Our target was 2-amino-4-hydroxy-6-hydroxymethyldihydropteridine pyrophosphokinase from Bacteroidales.

Target sequence: MNTHHYILLLGSNFLAHKHLSIAIELLQQEFGIHRTSHEMETKAIDMPNDYPFVNKAVCIQTRLEPTELIQKIKEMEKQLGRSDEKTLQGIIPIDIDVILCDKKVLHSDYETKNYVKKLVEEVSV

Starting minibinder: SEEQKKINEEIEKLFMEMDRLGMMMKKAIKAGNTKRARKLLKKILKVKKKLEKKESKMNPYHKLLWKAFLKFLESLIKMLKKGGKKQQ

Predicted complex (target, then binder):
Amino acid sequence: MNTHHYILLLGSNFLAHKHLSIAIELLQQEFGIHRTSHEMETKAIDMPNDYPFVNKAVCIQTRLEPTELIQKIKEMEKQLGRSDEKTLQGIIPIDIDVILCDKKVLHSDYETKNYVKKLVEEVSV
Amino acid sequence: SEEQKKINEEIEKLFMEMDRLGMMMKKAIKAGNTKRARKLLKKILKVKKKLEKKESKMNPYHKLLWKAFLKFLESLIKMLKKGGKKQQ
């Protein structure tokens, strides 16, 4: 029965502060949030439109293994209005990526995108 | 359905307008421009009234957004009241 520390990266380009606020509330209720980063606006790279993203990292603790956590995150994204139709339009109400599990890198953006590394390191122990 | 998609678009456009006005009001409060902030609040309340008329047509996702916007509005009103204190 191992408890894991996950670092998640939240992003939104549609009503971003509201979707981030709701996602954080859901994560707080489900798992508890230990730390949060500041919010960082980034410009879209290779997106069909130039809607800017607002990004924020959070640190949570849970007994869930990575596959189980990812499944719960996908359900949360759907609850918050994510759909194939919106994605094709370039509208991302919420995007939640699992970046680290107990310091193990699970997402390549940590290694390839400076803003991801910066935000994730703000909430690293 | 096509009718439900149209209703959803109307509700989401109103959320977008409320968000735009709310962010402008927040900036006005932080800049000390209470006259502008009160003018923006009147516009927000008109949008809120339109959303209230559509409340029974909100899906569960819209209800989450609605709760978040009501909390946001409440916080803006509190900030305006604190910024409206004048004693000099």

Every structure and outcome here came from computation, and none was measured in an experiment.

## Candidate 1

We began with E12L, L65M and F72Y, which together were predicted to weaken binding sharply. In the starting design, our incumbent, Glu12 on the binder's first helix formed a salt bridge with target Lys86. On its third helix, Leu65 lay against target Leu15 and His19, and Phe72 against target Lys18. Leucine could not supply that salt bridge, but the candidate had no reliable modelled complex, so the culprit remained unknown.

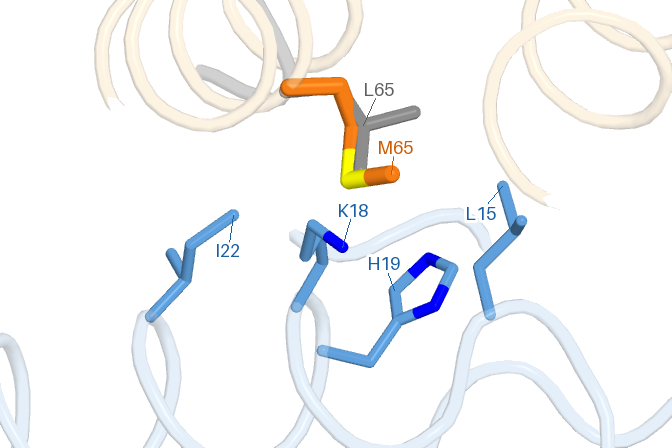
L65M is shown near target Leu15, Lys18, His19 and Ile22, with the old side chain gray, the new one orange and target residues blue. Only one of the repeated predictions is pictured each time, with dashes for its possible hydrogen bonds; the text follows the consensus of the predictions, so the two can differ.

## Candidate 2

The swaps E12D, L65I and A68V were computed to be highly unfavorable. Binder Ala68 had sat against target Lys18 and Ile22, where valine would need more room. Aspartate kept the charge at position 12 but shortened its reach, and isoleucine moved a branch next to the backbone at 65. Any of these might have spoiled the fit, though the complex was too uncertain to tell.

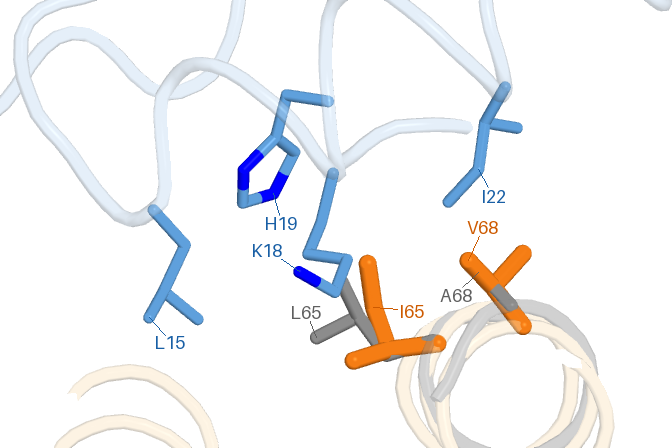
L65I and A68V appear with target Leu15, Lys18, His19 and Ile22.

## Candidate 3

For D19F with L64Q, the prediction was much weaker binding. Binder Asp19, on the first helix, had touched target Leu15 and paired with the charge of Lys18. Binder Leu64, on the third, had rested against target Ile22 and Gln79. No dependable pose emerged, but notice the chemistry: one swap removed a complementary charge, and the other made a hydrophobic contact residue polar.

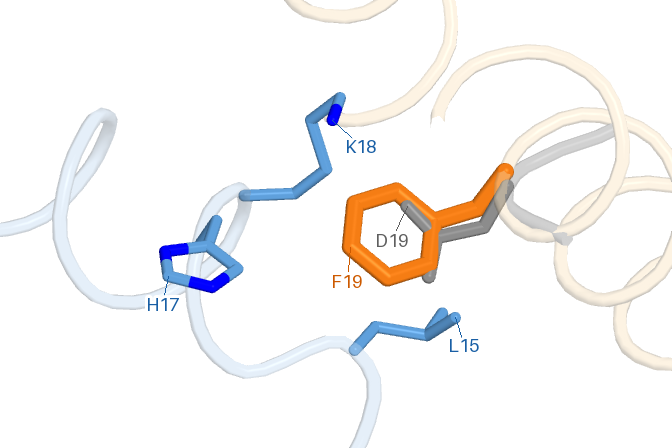
D19F is laid onto the earlier design's pose, beside target Leu15, His17 and Lys18.

## Candidate 4

Next came M23S, L65I and F69Q, a set computed to be strongly unfavorable. Binder position 23 had no lasting target contact before or after. Binder Ile65 kept target His19 but lost Leu15. Binder Phe69 had covered target Leu15 and Lys18, whereas glutamine kept only Lys18. Although binder Met16 picked up Leu15, the third helix's retreat from that hydrophobic loop residue was a plausible cost.

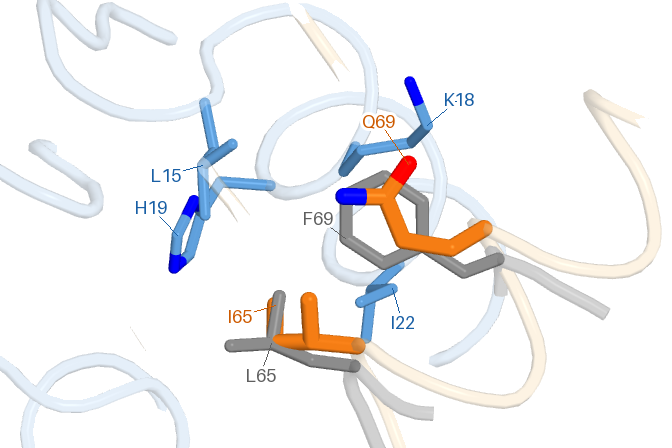
L65I and F69Q are drawn with target Leu15, Lys18, His19 and Ile22.

## Candidate 5

F15M with A68S was predicted to weaken binding. Binder residue 15 only grazed target Leu15, whether phenylalanine or methionine. The clearer change was at binder position 68, where serine lost alanine's contact with target Ile22 and merely brushed Lys18. A hydroxyl may have suited that nonpolar spot poorly, though the swaps were not tested apart.

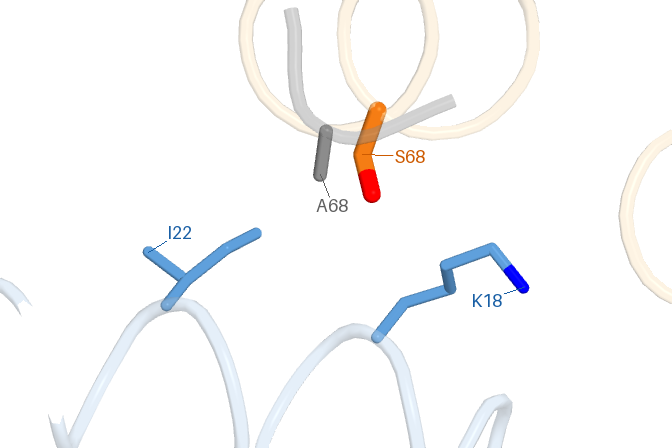
A68S is shown beside target Lys18 and Ile22.

## Candidate 6

The pairing of M16L and F69E was computed to be unfavorable. Binder Met16 had leaned on target Phe14, and leucine kept that contact while adding Leu15. Binder Glu69, however, lost Leu15 and stayed against target Lys18 without forming a salt bridge. As with glutamine, a polar side chain seemed a poor substitute for the phenyl ring.

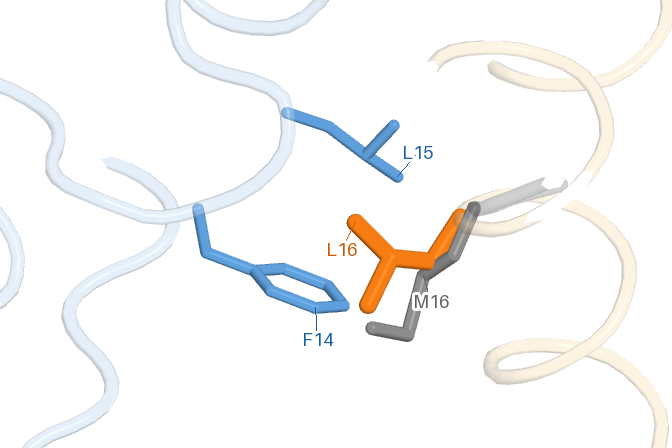
M16L appears next to target Phe14 and Leu15.

## Candidate 7

K67R, K71R and K82T, all on the binder's third helix, were predicted to strengthen binding. Arg71 preserved the salt bridge that Lys71 had made with target Glu25, while positions 67 and 82 had no persistent target contact in either form. Arginine's broad guanidinium group suits a carboxylate, but the contacts did not explain the gain. This candidate became the incumbent, carrying all three swaps forward.

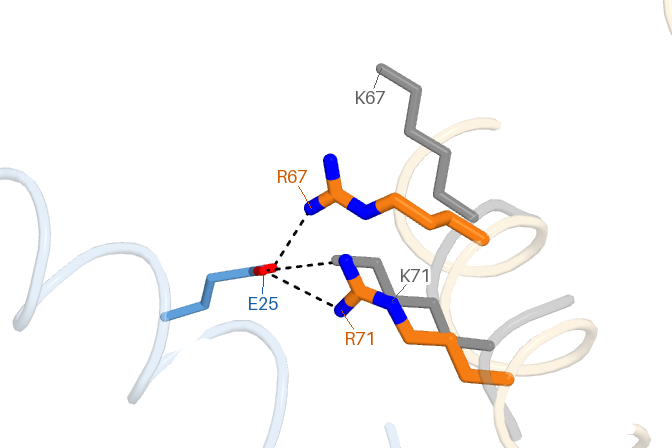
K71R and K67R are shown with target Glu25.

## Candidate 8

With E12Q and L64T, predicted binding weakened greatly. Binder Gln12 lay against target Phe14, but the salt bridge to Lys86 was gone. Binder Thr64 still touched target Ile22, as leucine had, while neighboring Leu65 lost target Leu15. The missing charge and the smaller, more polar residue at 64 could both have contributed.

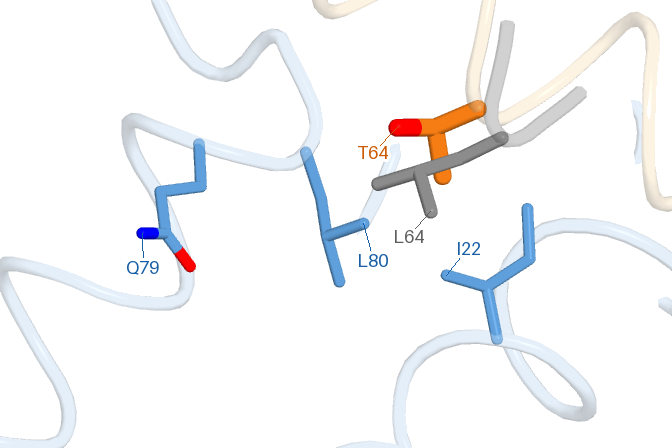
L64T is drawn with target Ile22, Gln79 and Leu80.

## Candidate 9

L64F, R67Q and F72S proved unfavorable in the computation. Where binder Leu64 had nestled against target Ile22, phenylalanine only skimmed Ile22 and Gln79, so a larger side chain had not brought closer contact. Binder Ser72 retained just a trace of the ring's contact with target Lys18, and position 67 still had no regular partner. Poor fit at 64 was one possible explanation.

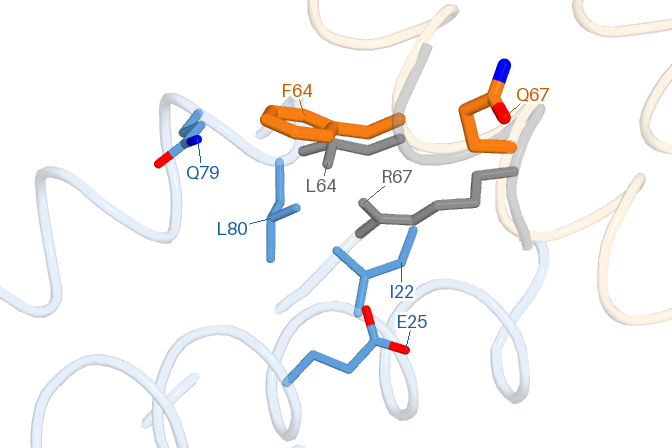
L64F and R67Q appear with target Ile22, Glu25, Gln79 and Leu80.

## Candidate 10

Combining L64F with F69Y was predicted to weaken binding severely. In the incumbent, these binder positions had met target Ile22 and the Leu15–Lys18 patch, respectively. The candidate could not be placed with confidence. Both swaps added bulk, and tyrosine added a hydroxyl, so crowding or an unpaired polar group may have been involved.

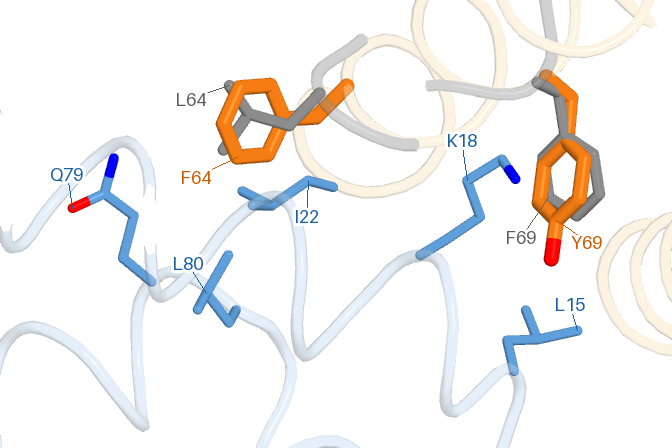
L64F and F69Y are shown with target Leu15, Lys18, Ile22, Gln79 and Leu80.

## Candidate 11

Y61F and R71S together were computed to be very unfavorable. Binder Tyr61, on the third helix, had hydrogen-bonded to target His19 and rested against His19, Leu80 and Gly81. Phenylalanine lacked the hydroxyl for that bond, and serine lacked the charge to pair with target Glu25. With the pose unresolved, we could not divide the cost between these losses.

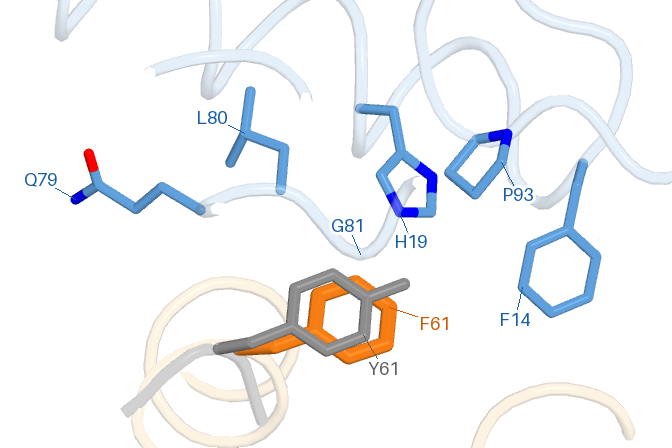
Y61F is laid onto the earlier design's pose, among target Phe14, His19, Gln79, Leu80, Gly81 and Pro93.

## Candidate 12

For E12A, M16F and R67Q, a large weakening of binding was predicted. Alanine removed the binder's acidic partner for target Lys86, and a rigid ring replaced the flexible Met16 that had lain against target Phe14. Binder Arg67 had held no stable contact to lose. Again, no trustworthy complex was available to check these changes against.

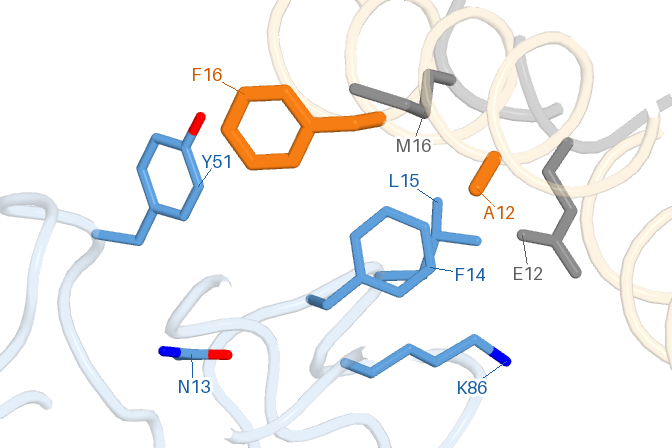
M16F and E12A are drawn with target Asn13, Phe14, Leu15, Tyr51 and Lys86.

## Candidate 13

The computation found D19W with F69R to be strongly unfavorable. Both binder positions had contacted target Leu15 and Lys18. The swaps removed the acid that paired with Lys18 and introduced a positive charge where a hydrophobic ring had been. Electrostatic mismatch was a reasonable guess, although the binding mode remained uncertain.

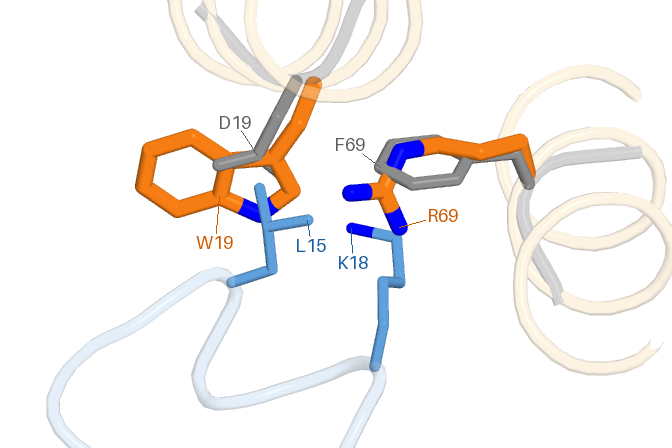
D19W and F69R are laid onto the earlier design's pose, beside target Leu15 and Lys18.

## Candidate 14

I7L and K26E, both on the binder's first helix, were computed to be favorable. Neither position had a sustained target contact before or after, so the contacts offered no explanation. Leucine generally favors helices more than isoleucine does, and the charge reversal could have altered the binder's electrostatics, but these were only possibilities. Both swaps stayed in the new incumbent.

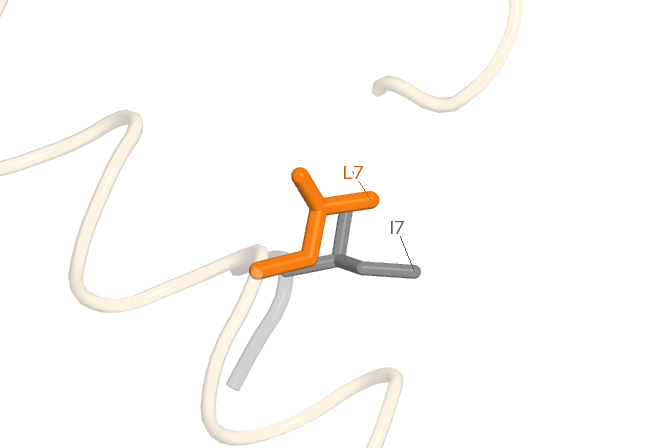
I7L is shown with no target residue close enough to be drawn.

## Candidate 15

Y61H with F72S was predicted to strengthen binding. Binder His61 kept tyrosine's hydrogen bond to target His19 and its contacts with His19, Leu80 and Gly81, and it added a hydrogen bond to the Leu80 backbone. Binder Leu64 regained target Gln79, while Ala68 lost target Lys18 and Ser72 only brushed it.

Histidine's compact ring, with its two nitrogens, plausibly suited this partly polar site, though neither swap was tested alone. F72S had also appeared in the unfavorable Candidate 9, a reminder that a swap is judged along with its companions. This candidate took over as the incumbent.

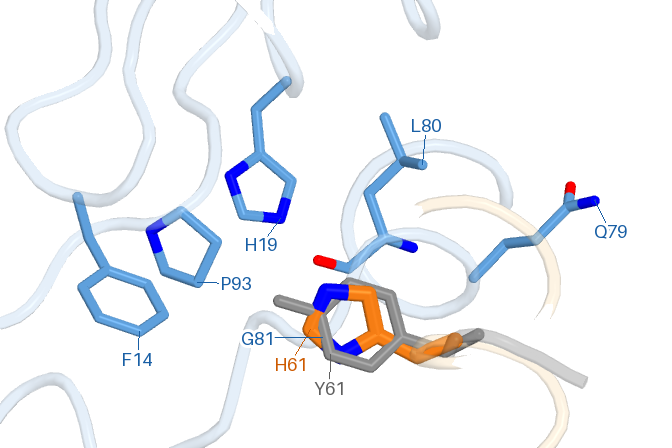
Y61H appears among target Phe14, His19, Gln79, Leu80, Gly81 and Pro93.

## Candidate 16

E12R and R71L were predicted to weaken binding. Binder Arg12 stayed against target Phe14, as glutamate had in the incumbent, but lost the salt bridge to Lys86, whose charge it now shared. Binder Leu71 lost its hold on target Glu25. Binder Arg67 took over that salt bridge, yet apparently did not make up for the combined changes.

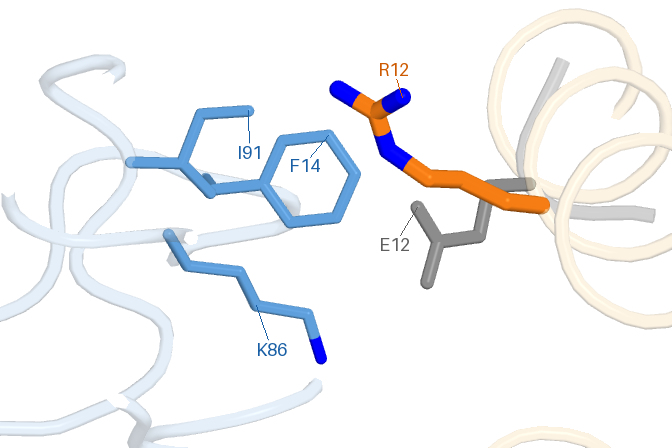
E12R is shown with target Phe14, Lys86 and Ile91.

## The design and its target

The best design overall was Candidate 15, which carried I7L, K26E, Y61H, K67R, K71R, F72S and K82T. Its interface was modelled with confidence, and its predicted binding was much stronger than that of the start.

Final sequence: SEEQKKLNEEIEKLFMEMDRLGMMMEKAIKAGNTKRARKLLKKILKVKKKLEKKESKMNPHHKLLWRAFLRSLESLIKMLKTGGKKQQ

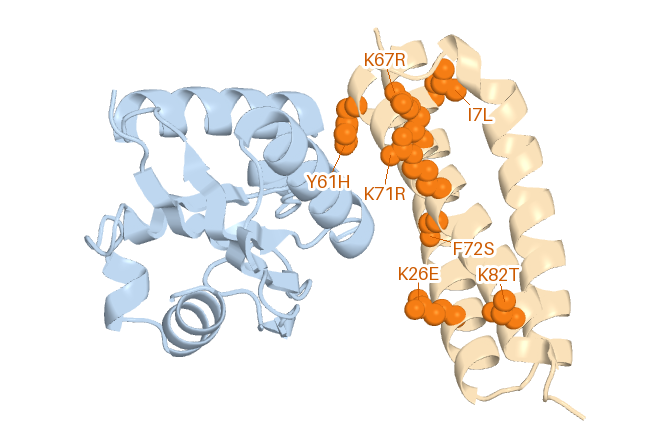
The final complex is shown with the target pale blue, the binder pale orange and side chains that differ from the start as orange spheres.

So what did this target want? Since swaps always came in groups, the lessons were inferences. The predictions favored a hydrophobic center on the binder: Leu64 against target Ile22 and Gln79, Leu65 against Leu15, His19 and Ile22, a small Ala68 against Ile22, and Phe69 against Leu15 and Lys18. Binder Met16 extended that surface to target Phe14.

Around this center, they favored complementary charges, with binder Glu12 facing target Lys86, Asp19 facing Lys18, and Arg71 facing Glu25. At binder position 61 they favored a ring able to hydrogen-bond to target His19, with histidine also reaching the Leu80 backbone. A large ring at 72 appeared dispensable.

The changes to avoid, by these predictions, were shortening, neutralizing or reversing those charged side chains, removing the hydrogen-bonding group at 61, and making the hydrophobic center more polar, bulkier or differently branched.